Mutating a minibinder against a Cohnella transcriptional repressor

The starting design was a 65-residue helical minibinder that lay with its third helix against a transcriptional repressor from Cohnella. The target sequence may represent only one domain of that protein.

Target: MDRCLLELFDNGMRVTEQRKRLLTLLATSKHPQAAMELYGKMKRTFPGLSYETIYLNLRLFLDLRLIESMLVGSDVRYRALLAEQAPHYQFICMDCKQAIRVTFDPADSAFPMPERFQSVHYKLDIFGYCKDCCGRESSSAMQ

Starting design: MSEEEEKERRFMEEFARKKDEYVGNYSAFLRVFRELAAEFGVSEESVKRLKPKARDLYFYFRRNQ

Computed backbone of the complex, before any changes:
Amino acid sequence: MDRCLLELFDNGMRVTEQRKRLLTLLATSKHPQAAMELYGKMKRTFPGLSYETIYLNLRLFLDLRLIESMLVGSDVRYRALLAEQAPHYQFICMDCKQAIRVTFDPADSAFPMPERFQSVHYKLDIFGYCKDCCGRESSSAMQ
Amino acid sequence: MSEEEEKERRFMEEFARKKDEYVGNYSAFLRVFRELAAEFGVSEESVKRLKPKARDLYFYFRRNQ
Repeated sequence: MDRCLLELFDNGMRVTEQRKRLLTLLATSKHPQAAMELYGKMKRTFPGLSYETIYLNLRLFLDLRLIESMLVGSDVRYRALLAEQAPHYQFICMDCKQAIRVTFDPADSAFPMPERFQSVHYKLDIFGYCKDCCGRESSSAMQ
Repeated sequence: MSEEEEKERRFMEEFARKKDEYVGNYSAFLRVFRELAAEFGVSEESVKRLKPKARDLYFYFRRNQ
């Protein structure tokens, strides 16, 4: 959180309560979030908030590299960039959009730390169907 | 899933697939969105509700192209 605020200040942007709240929602979620979901949560605190304001702030955060976007099917979702996090990968369900983060030690994996790089950050997104969504289809066929 | 919900899903999937027709061009985005909505027969209520999601795709593709 404080790093994200420093990035905004370092780029000459004024910090607002709306921007702080939106960043917090992004930084504290383990699952990628759609703009409509963020808008709904933000309106609880700022009832007069327009959807356009969400887009403007998300675009700002993308430009500052505070967040990233991804396409899950035809659904655009956003998550905070965790540059100081341990190496990990995420499994993202194409149906329910839930994500499971798995951390790993590069020394004990197929993804060793590159010798010619510093501050390496692993971002691996694996898309599929979680057991609940896939199992529900299989169970439906049996039922 | 209702017949309308299935149309909406197929419509949005096809809209995403047609990104090359509108990336970087907002006028083309509006045209392609309306043409596909008519082609898939989605209701006017569905069009209004889905337009924000279509704008999400437009900005996503612009940034990632």

Structures and outcomes alike were computed rather than measured, with each effect resting on a prediction model's score for the interface.

One part of the site was helical. There binder Pro52 rested on target Tyr51, binder Arg55 formed a salt bridge with target Glu52, and binder Phe59 lay against target Tyr55. Binder Arg63 touched target Leu62 and paired with target Asp63. The other part was made of strands, where binder Tyr60 covered target Ser69, Met70, Leu71 and Val76. Binder Asp56 and Leu57 also met target Val76, and binder Phe61 met target Leu71. From the first helix, binder Met12, Glu13 and Ala16 only grazed Ser74 in a target loop.

All mutations were in the binder. Each variant was made from, and compared with, the best design up to that point, called the parent.

1. F59Y left predicted affinity essentially unchanged. The tyrosine lay against target Tyr55 just as the phenylalanine had, and its hydroxyl found no new partner. The two rings appeared interchangeable here, and the starting design remained the parent.

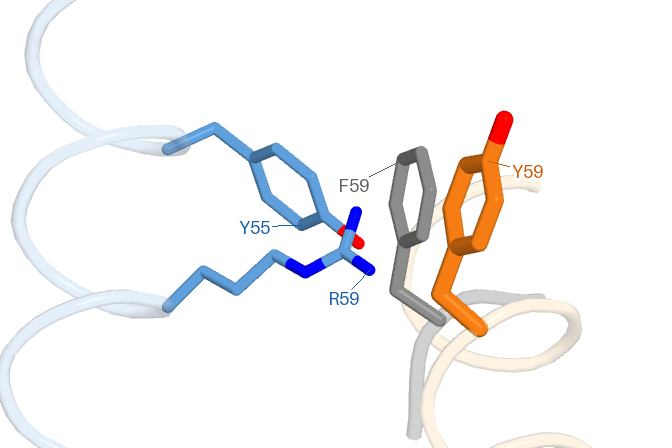
F59Y beside target Tyr55 and Arg59, with the old side chain in gray, the new one in orange and target residues in blue. In every panel, a dashed line is a polar contact in that particular model; a bond that most other predictions lack is treated as absent in the text.

2. M12F, E13A and Y60W together were strongly disfavored by the calculation, and the binder could no longer be placed reliably. Met12 and Glu13 had been peripheral, whereas Tyr60 had spread across the target's strands. A bulkier indole may not have fitted that surface, though the three mutations could not be separated.

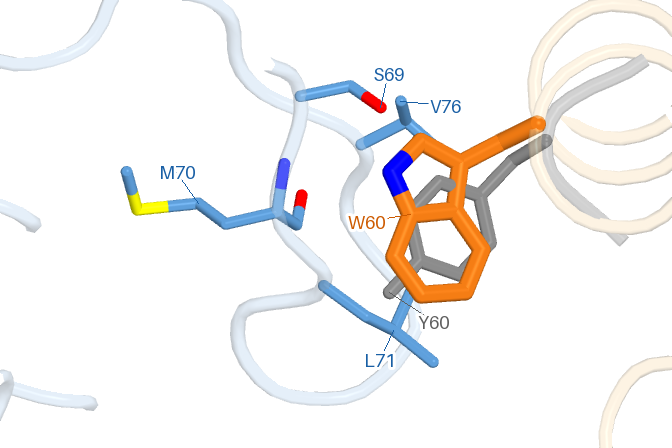
Y60W overlaid on the parent's pose, with target Ser69, Met70, Leu71 and Val76.

3. Y60L alone caused a large decrease in predicted affinity and left the binding mode uncertain. Leucine is hydrophobic, but it lacks the flat ring and hydroxyl of tyrosine. Covering target Ser69, Met70, Leu71 and Val76 apparently took more than a nonpolar side chain.

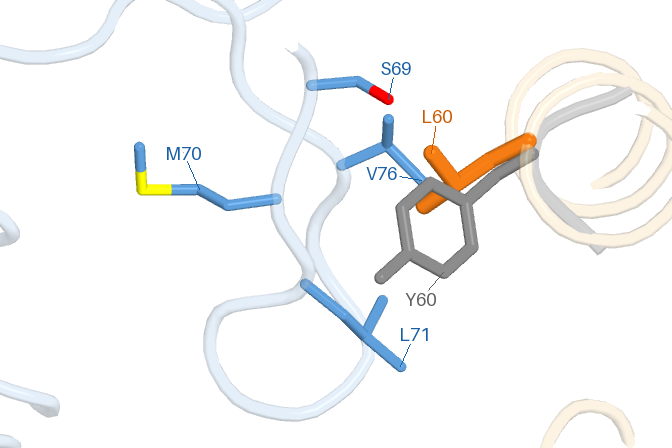
Y60L superimposed on the parent's pose near target Ser69, Met70, Leu71 and Val76.

4. L57T was far inferior by the score, with no dependable model of the complex. Leu57 had made a hydrophobic contact with target Val76. Threonine is shorter, partly polar and less suited to a helix, so it may have weakened both that contact and the helix presenting it.

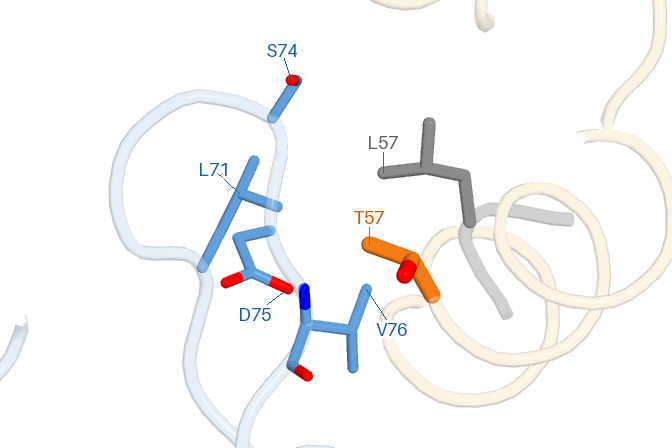
L57T placed in the parent's pose, with target Leu71, Ser74, Asp75 and Val76.

5. L57M was expected to reduce affinity, although the binder stayed docked. Methionine kept the contact with target Val76 and also reached target Leu71 and Ser74. Touching more of the target was therefore no advantage in itself. The contacts did not explain the loss, but the compact shape of leucine may have fitted better than a long, flexible chain.

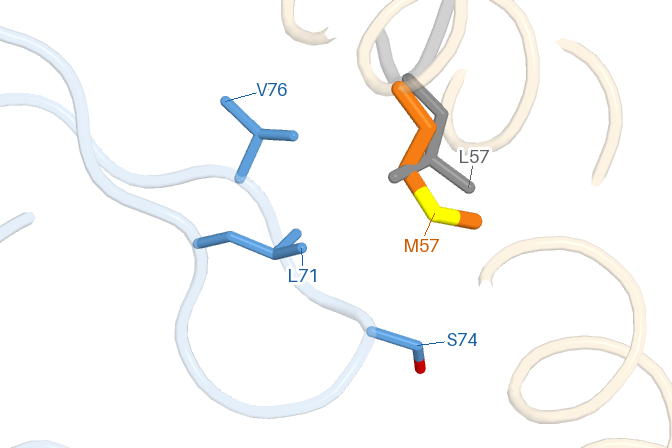
L57M among target Leu71, Ser74 and Val76.

6. With A16L, L57V and Y60F, predicted affinity decreased sharply and no clear docking arrangement emerged. The variant enlarged the side chain near target Ser74, shortened the one on target Val76 and removed the hydroxyl from the ring over the strands. Any of these could have contributed, so the result did not establish that the hydroxyl was needed.

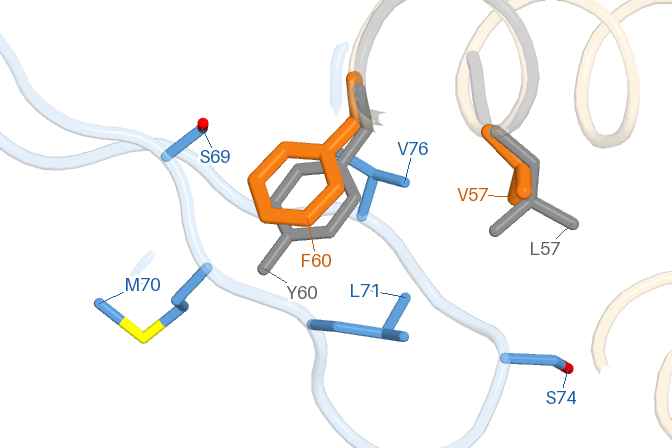
Y60F and L57V laid onto the parent's pose, with target Ser69, Met70, Leu71, Ser74 and Val76.

7. The calculation disfavored the combination of E13F, R55K and F59I. Ile59 still lay against target Tyr55, but Phe13 made no lasting contact, and Lys55 did not keep the salt bridge to target Glu52 despite retaining the positive charge. Losing that pair with nothing in exchange was one possible cause, and losing the ring at position 59 was another.

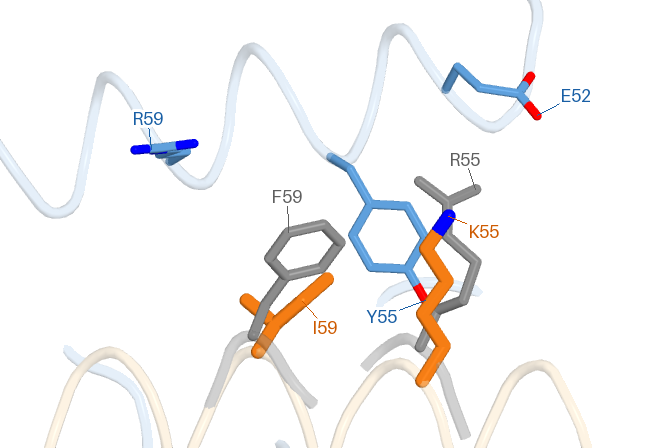
R55K and F59I facing target Glu52, Tyr55 and Arg59.

8. F61G was expected to reduce affinity greatly, and the model failed to settle on a complex. Phe61 had rested on target Leu71. Glycine offers no side chain to cover a hydrophobic neighbor and also loosens helices, and either effect could have accounted for the result.

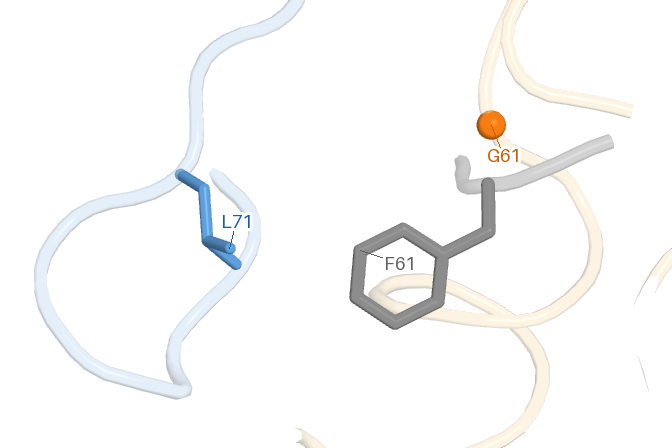
F61G overlaid on the parent's pose next to target Leu71.

9. M12L with D56S proved much inferior by the score, leaving the binder's position unresolved. Met12 had only brushed target Ser74, while Asp56 had sat against target Val76. Serine is a polar, weak helix former and may have suited that spot poorly. The change in the first helix could also have disturbed the binder's own fold.

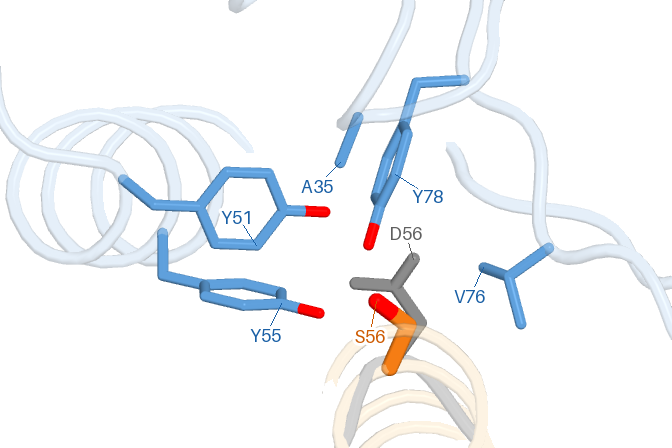
D56S set in the parent's pose, with target Ala35, Tyr51, Tyr55, Val76 and Tyr78.

10. Predicted affinity decreased steeply for D56A, Y60I and R63E, and no trustworthy complex was obtained. Ala56 shortened a side chain on target Val76, Ile60 removed the ring from the strands, and Glu63 put a negative charge where arginine had paired with target Asp63. Given the Y60L result, loss of the ring might have been enough, so little could be concluded about the other two.

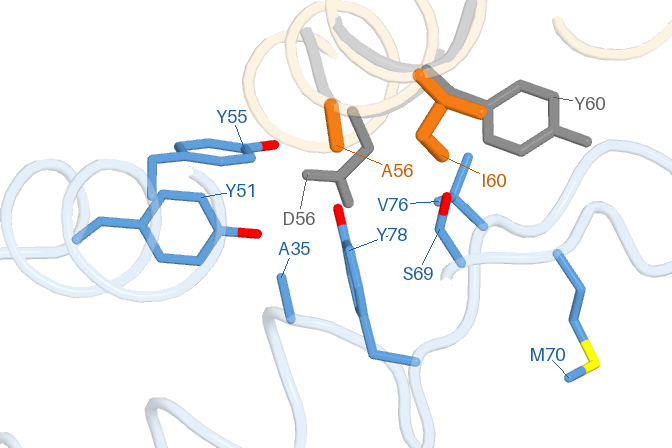
Y60I and D56A superimposed on the parent's pose, with target Ala35, Tyr51, Tyr55, Ser69, Met70, Val76 and Tyr78.

11. E13K, D56P and R63K were heavily disfavored as a set, again without a reliable placement. Lys13 reversed a peripheral charge, and Lys63 preserved the charge near target Asp63. Pro56 was the likeliest problem, since a proline inside a helix breaks backbone hydrogen bonding and could have bent the binding face. It was not tested alone.

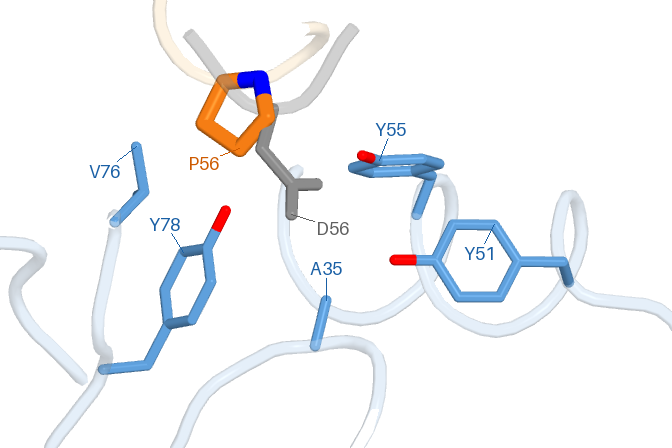
D56P placed in the parent's pose, with target Ala35, Tyr51, Tyr55, Val76 and Tyr78.

12. With A16V, D56A and F59D, predicted affinity increased. Val16 made firm contact with target Ser74, which alanine had only grazed. Ala56 still met target Val76, now without a carboxylate beside that nonpolar residue. Asp59 kept the contact with target Tyr55 and added a salt bridge to target Arg59. Each change was chemically plausible, though their shares of the gain were unknown. All three were carried forward in the new parent.

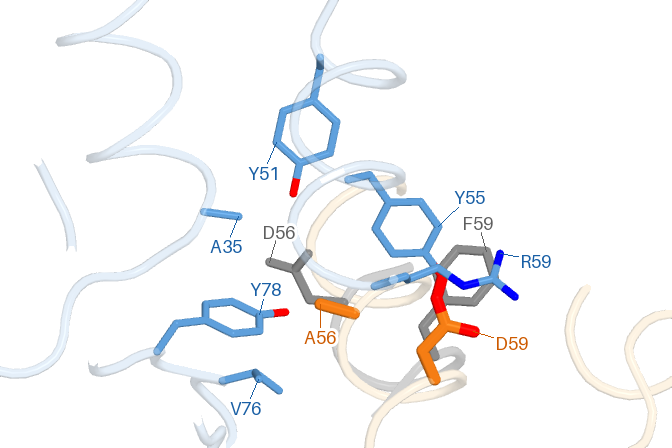
D56A and F59D with target Ala35, Tyr51, Tyr55, Arg59, Val76 and Tyr78.

13. P52F was superior by the score. Proline had touched only target Tyr51, whereas phenylalanine nestled among target Ala35, Met36, Tyr51, Ile54 and Tyr55. Binder Arg49 and Lys53 also came into contact with target Met36. The ring appeared to fill a hydrophobic pocket between the target's helices, and removing proline may have steadied the binder's helix as well. This variant became the parent.

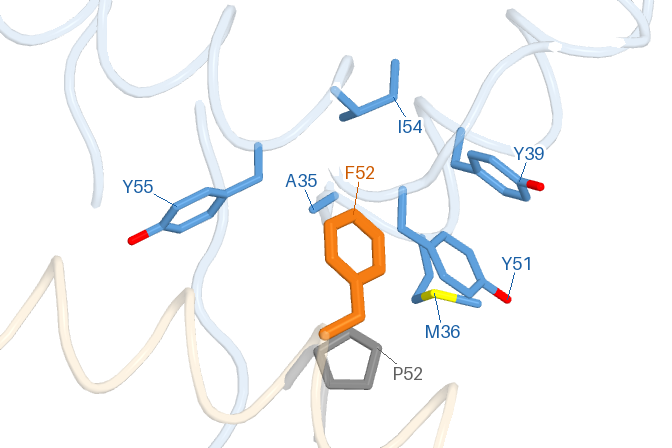
P52F surrounded by target Ala35, Met36, Tyr39, Tyr51, Ile54 and Tyr55.

14. L57K combined with R63E was expected to reduce affinity substantially. Lys57 kept contact with target Val76 and formed a hydrogen bond to the backbone of target Ser74, but it brought a charge to a place leucine had filled. Glu63 lost arginine's contact with target Leu62 and its salt bridge to target Asp63, whose charge would repel a glutamate. The new hydrogen bond evidently did not offset the combined cost.

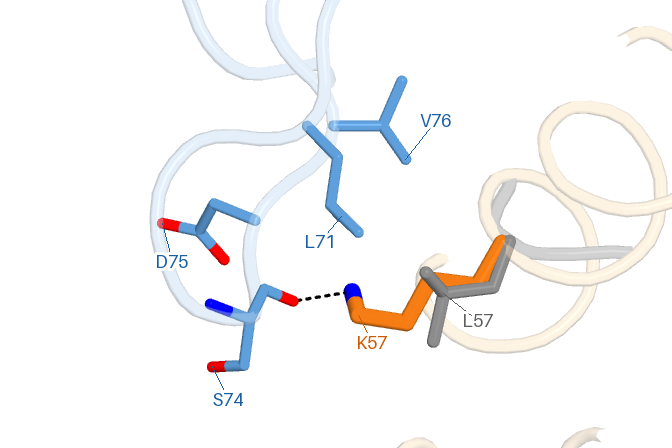
L57K near target Leu71, Ser74, Asp75 and Val76.

15. A56I with R63W was about equal to the parent by the score. Ile56 reached target Tyr55 as well as Val76, and binder Tyr60 gained a hydrogen bond to the backbone of target Leu71. Trp63 gave up the contacts with target Leu62 and Asp63 and merely skimmed target Arg59. Gains and losses may have cancelled, or both may have been small. Neither mutation was kept.

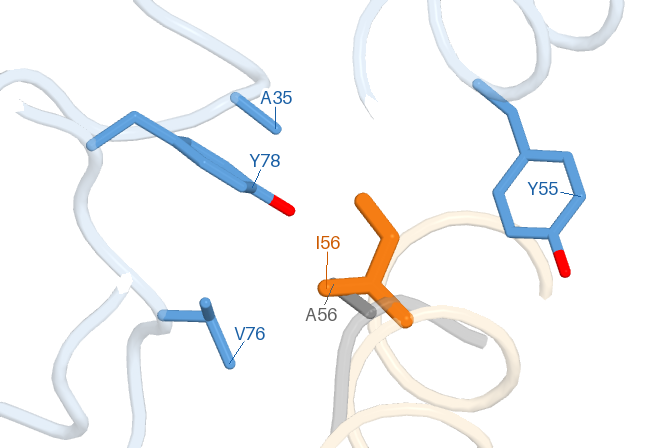
A56I with target Ala35, Tyr55, Val76 and Tyr78.

16. The calculation favored R49M together with R55L. Met49 retained the contact with target Met36 and added one with target Tyr51. Leu55 stayed against target Tyr55 but gave up the salt bridge to target Glu52, which was thus dispensable in this setting. Nonpolar side chains on either side of binder Phe52 probably suited the hydrophobic patch better than arginines, although neither mutation was isolated. Both passed into the new parent.

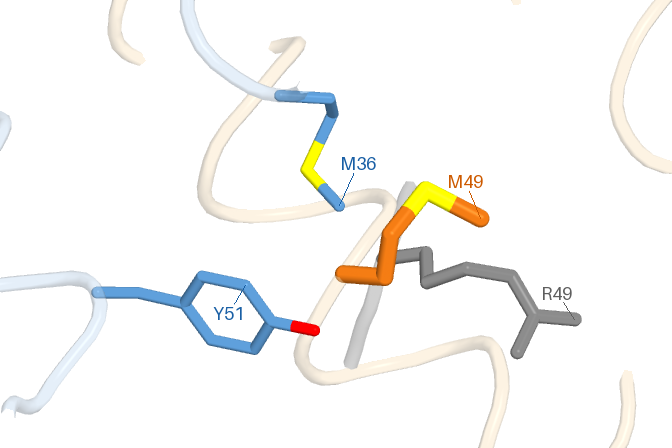
R49M beside target Met36 and Tyr51.

17. M12P and R63A decreased predicted affinity. Pro12 remained at the fringe near target Ser74 but may have strained the first helix. Ala63 lost everything arginine had provided: the salt bridge to target Asp63, the contact with target Leu62 and a hydrogen bond to the backbone of target Arg59. Binder Asp59 gained a hydrogen bond to target Tyr55 but no longer nestled against target Arg59. The cost could have come from either mutation, and the parent was retained.

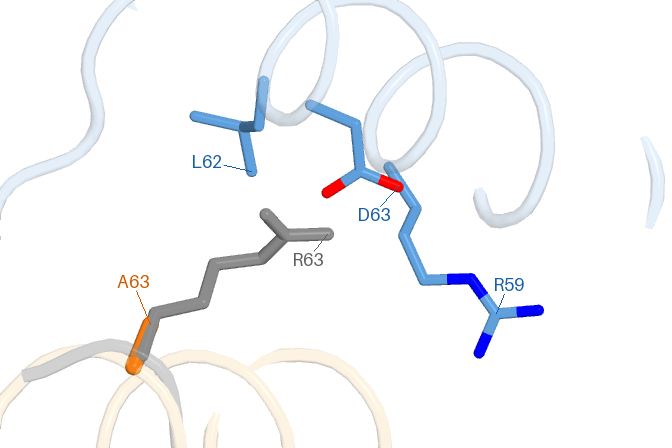
R63A opposite target Arg59, Leu62 and Asp63.

18. D59K with F61Y was strongly disfavored by the calculation. Lys59 lost the contact with target Tyr55 and replaced the salt bridge to target Arg59 with a close approach of like charges. Tyr61 stayed on target Leu71, which binder Leu57 now also touched. Binder Lys53 left target Met36, and binder Arg63 lost its backbone hydrogen bond. The charge reversal was the more likely cause, although the added hydroxyl could not be excluded.

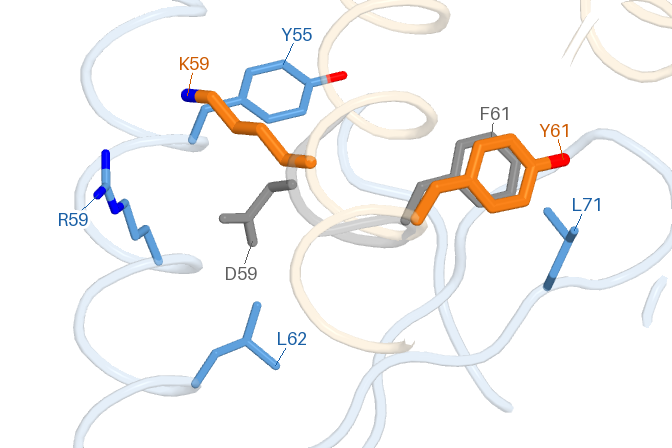
D59K and F61Y with target Tyr55, Arg59, Leu62 and Leu71.

The best design overall was variant 16, carrying A16V, R49M, P52F, R55L, D56A and F59D. It was far superior to the starting design by the score, and its interface was modelled with confidence.

Final design: MSEEEEKERRFMEEFVRKKDEYVGNYSAFLRVFRELAAEFGVSEESVKMLKFKALALYDYFRRNQ

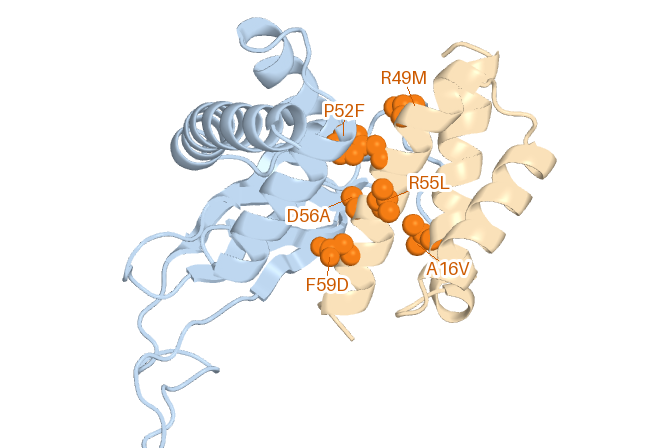
The whole final complex, with the target in pale blue, the binder in pale orange and side chains that differ from the start as orange spheres.

For this target, the predictions favored a helix that covered two largely hydrophobic patches. On the target's helices, they favored an aromatic ring at binder position 52, in the pocket formed by target Ala35, Met36, Tyr51, Ile54 and Tyr55, flanked by nonpolar Met49 and Leu55. On the strands, they favored keeping binder Leu57, Tyr60 and Phe61 over target Leu71 and Val76. A single substitution at each of these three positions was enough to lower predicted affinity.

Support for the other choices came from combined mutations. It pointed to a nonpolar residue at binder position 56, valine at 16 against target Ser74, and an acidic residue at 59 facing target Arg59. Arginine at 63, paired with target Asp63, was a reasonable choice, though one variant lost it at no net cost. The predictions argued against small or polar replacements over the strands, lysine opposite target Arg59, glutamate opposite target Asp63, and glycine or proline in the middle of the binding helix.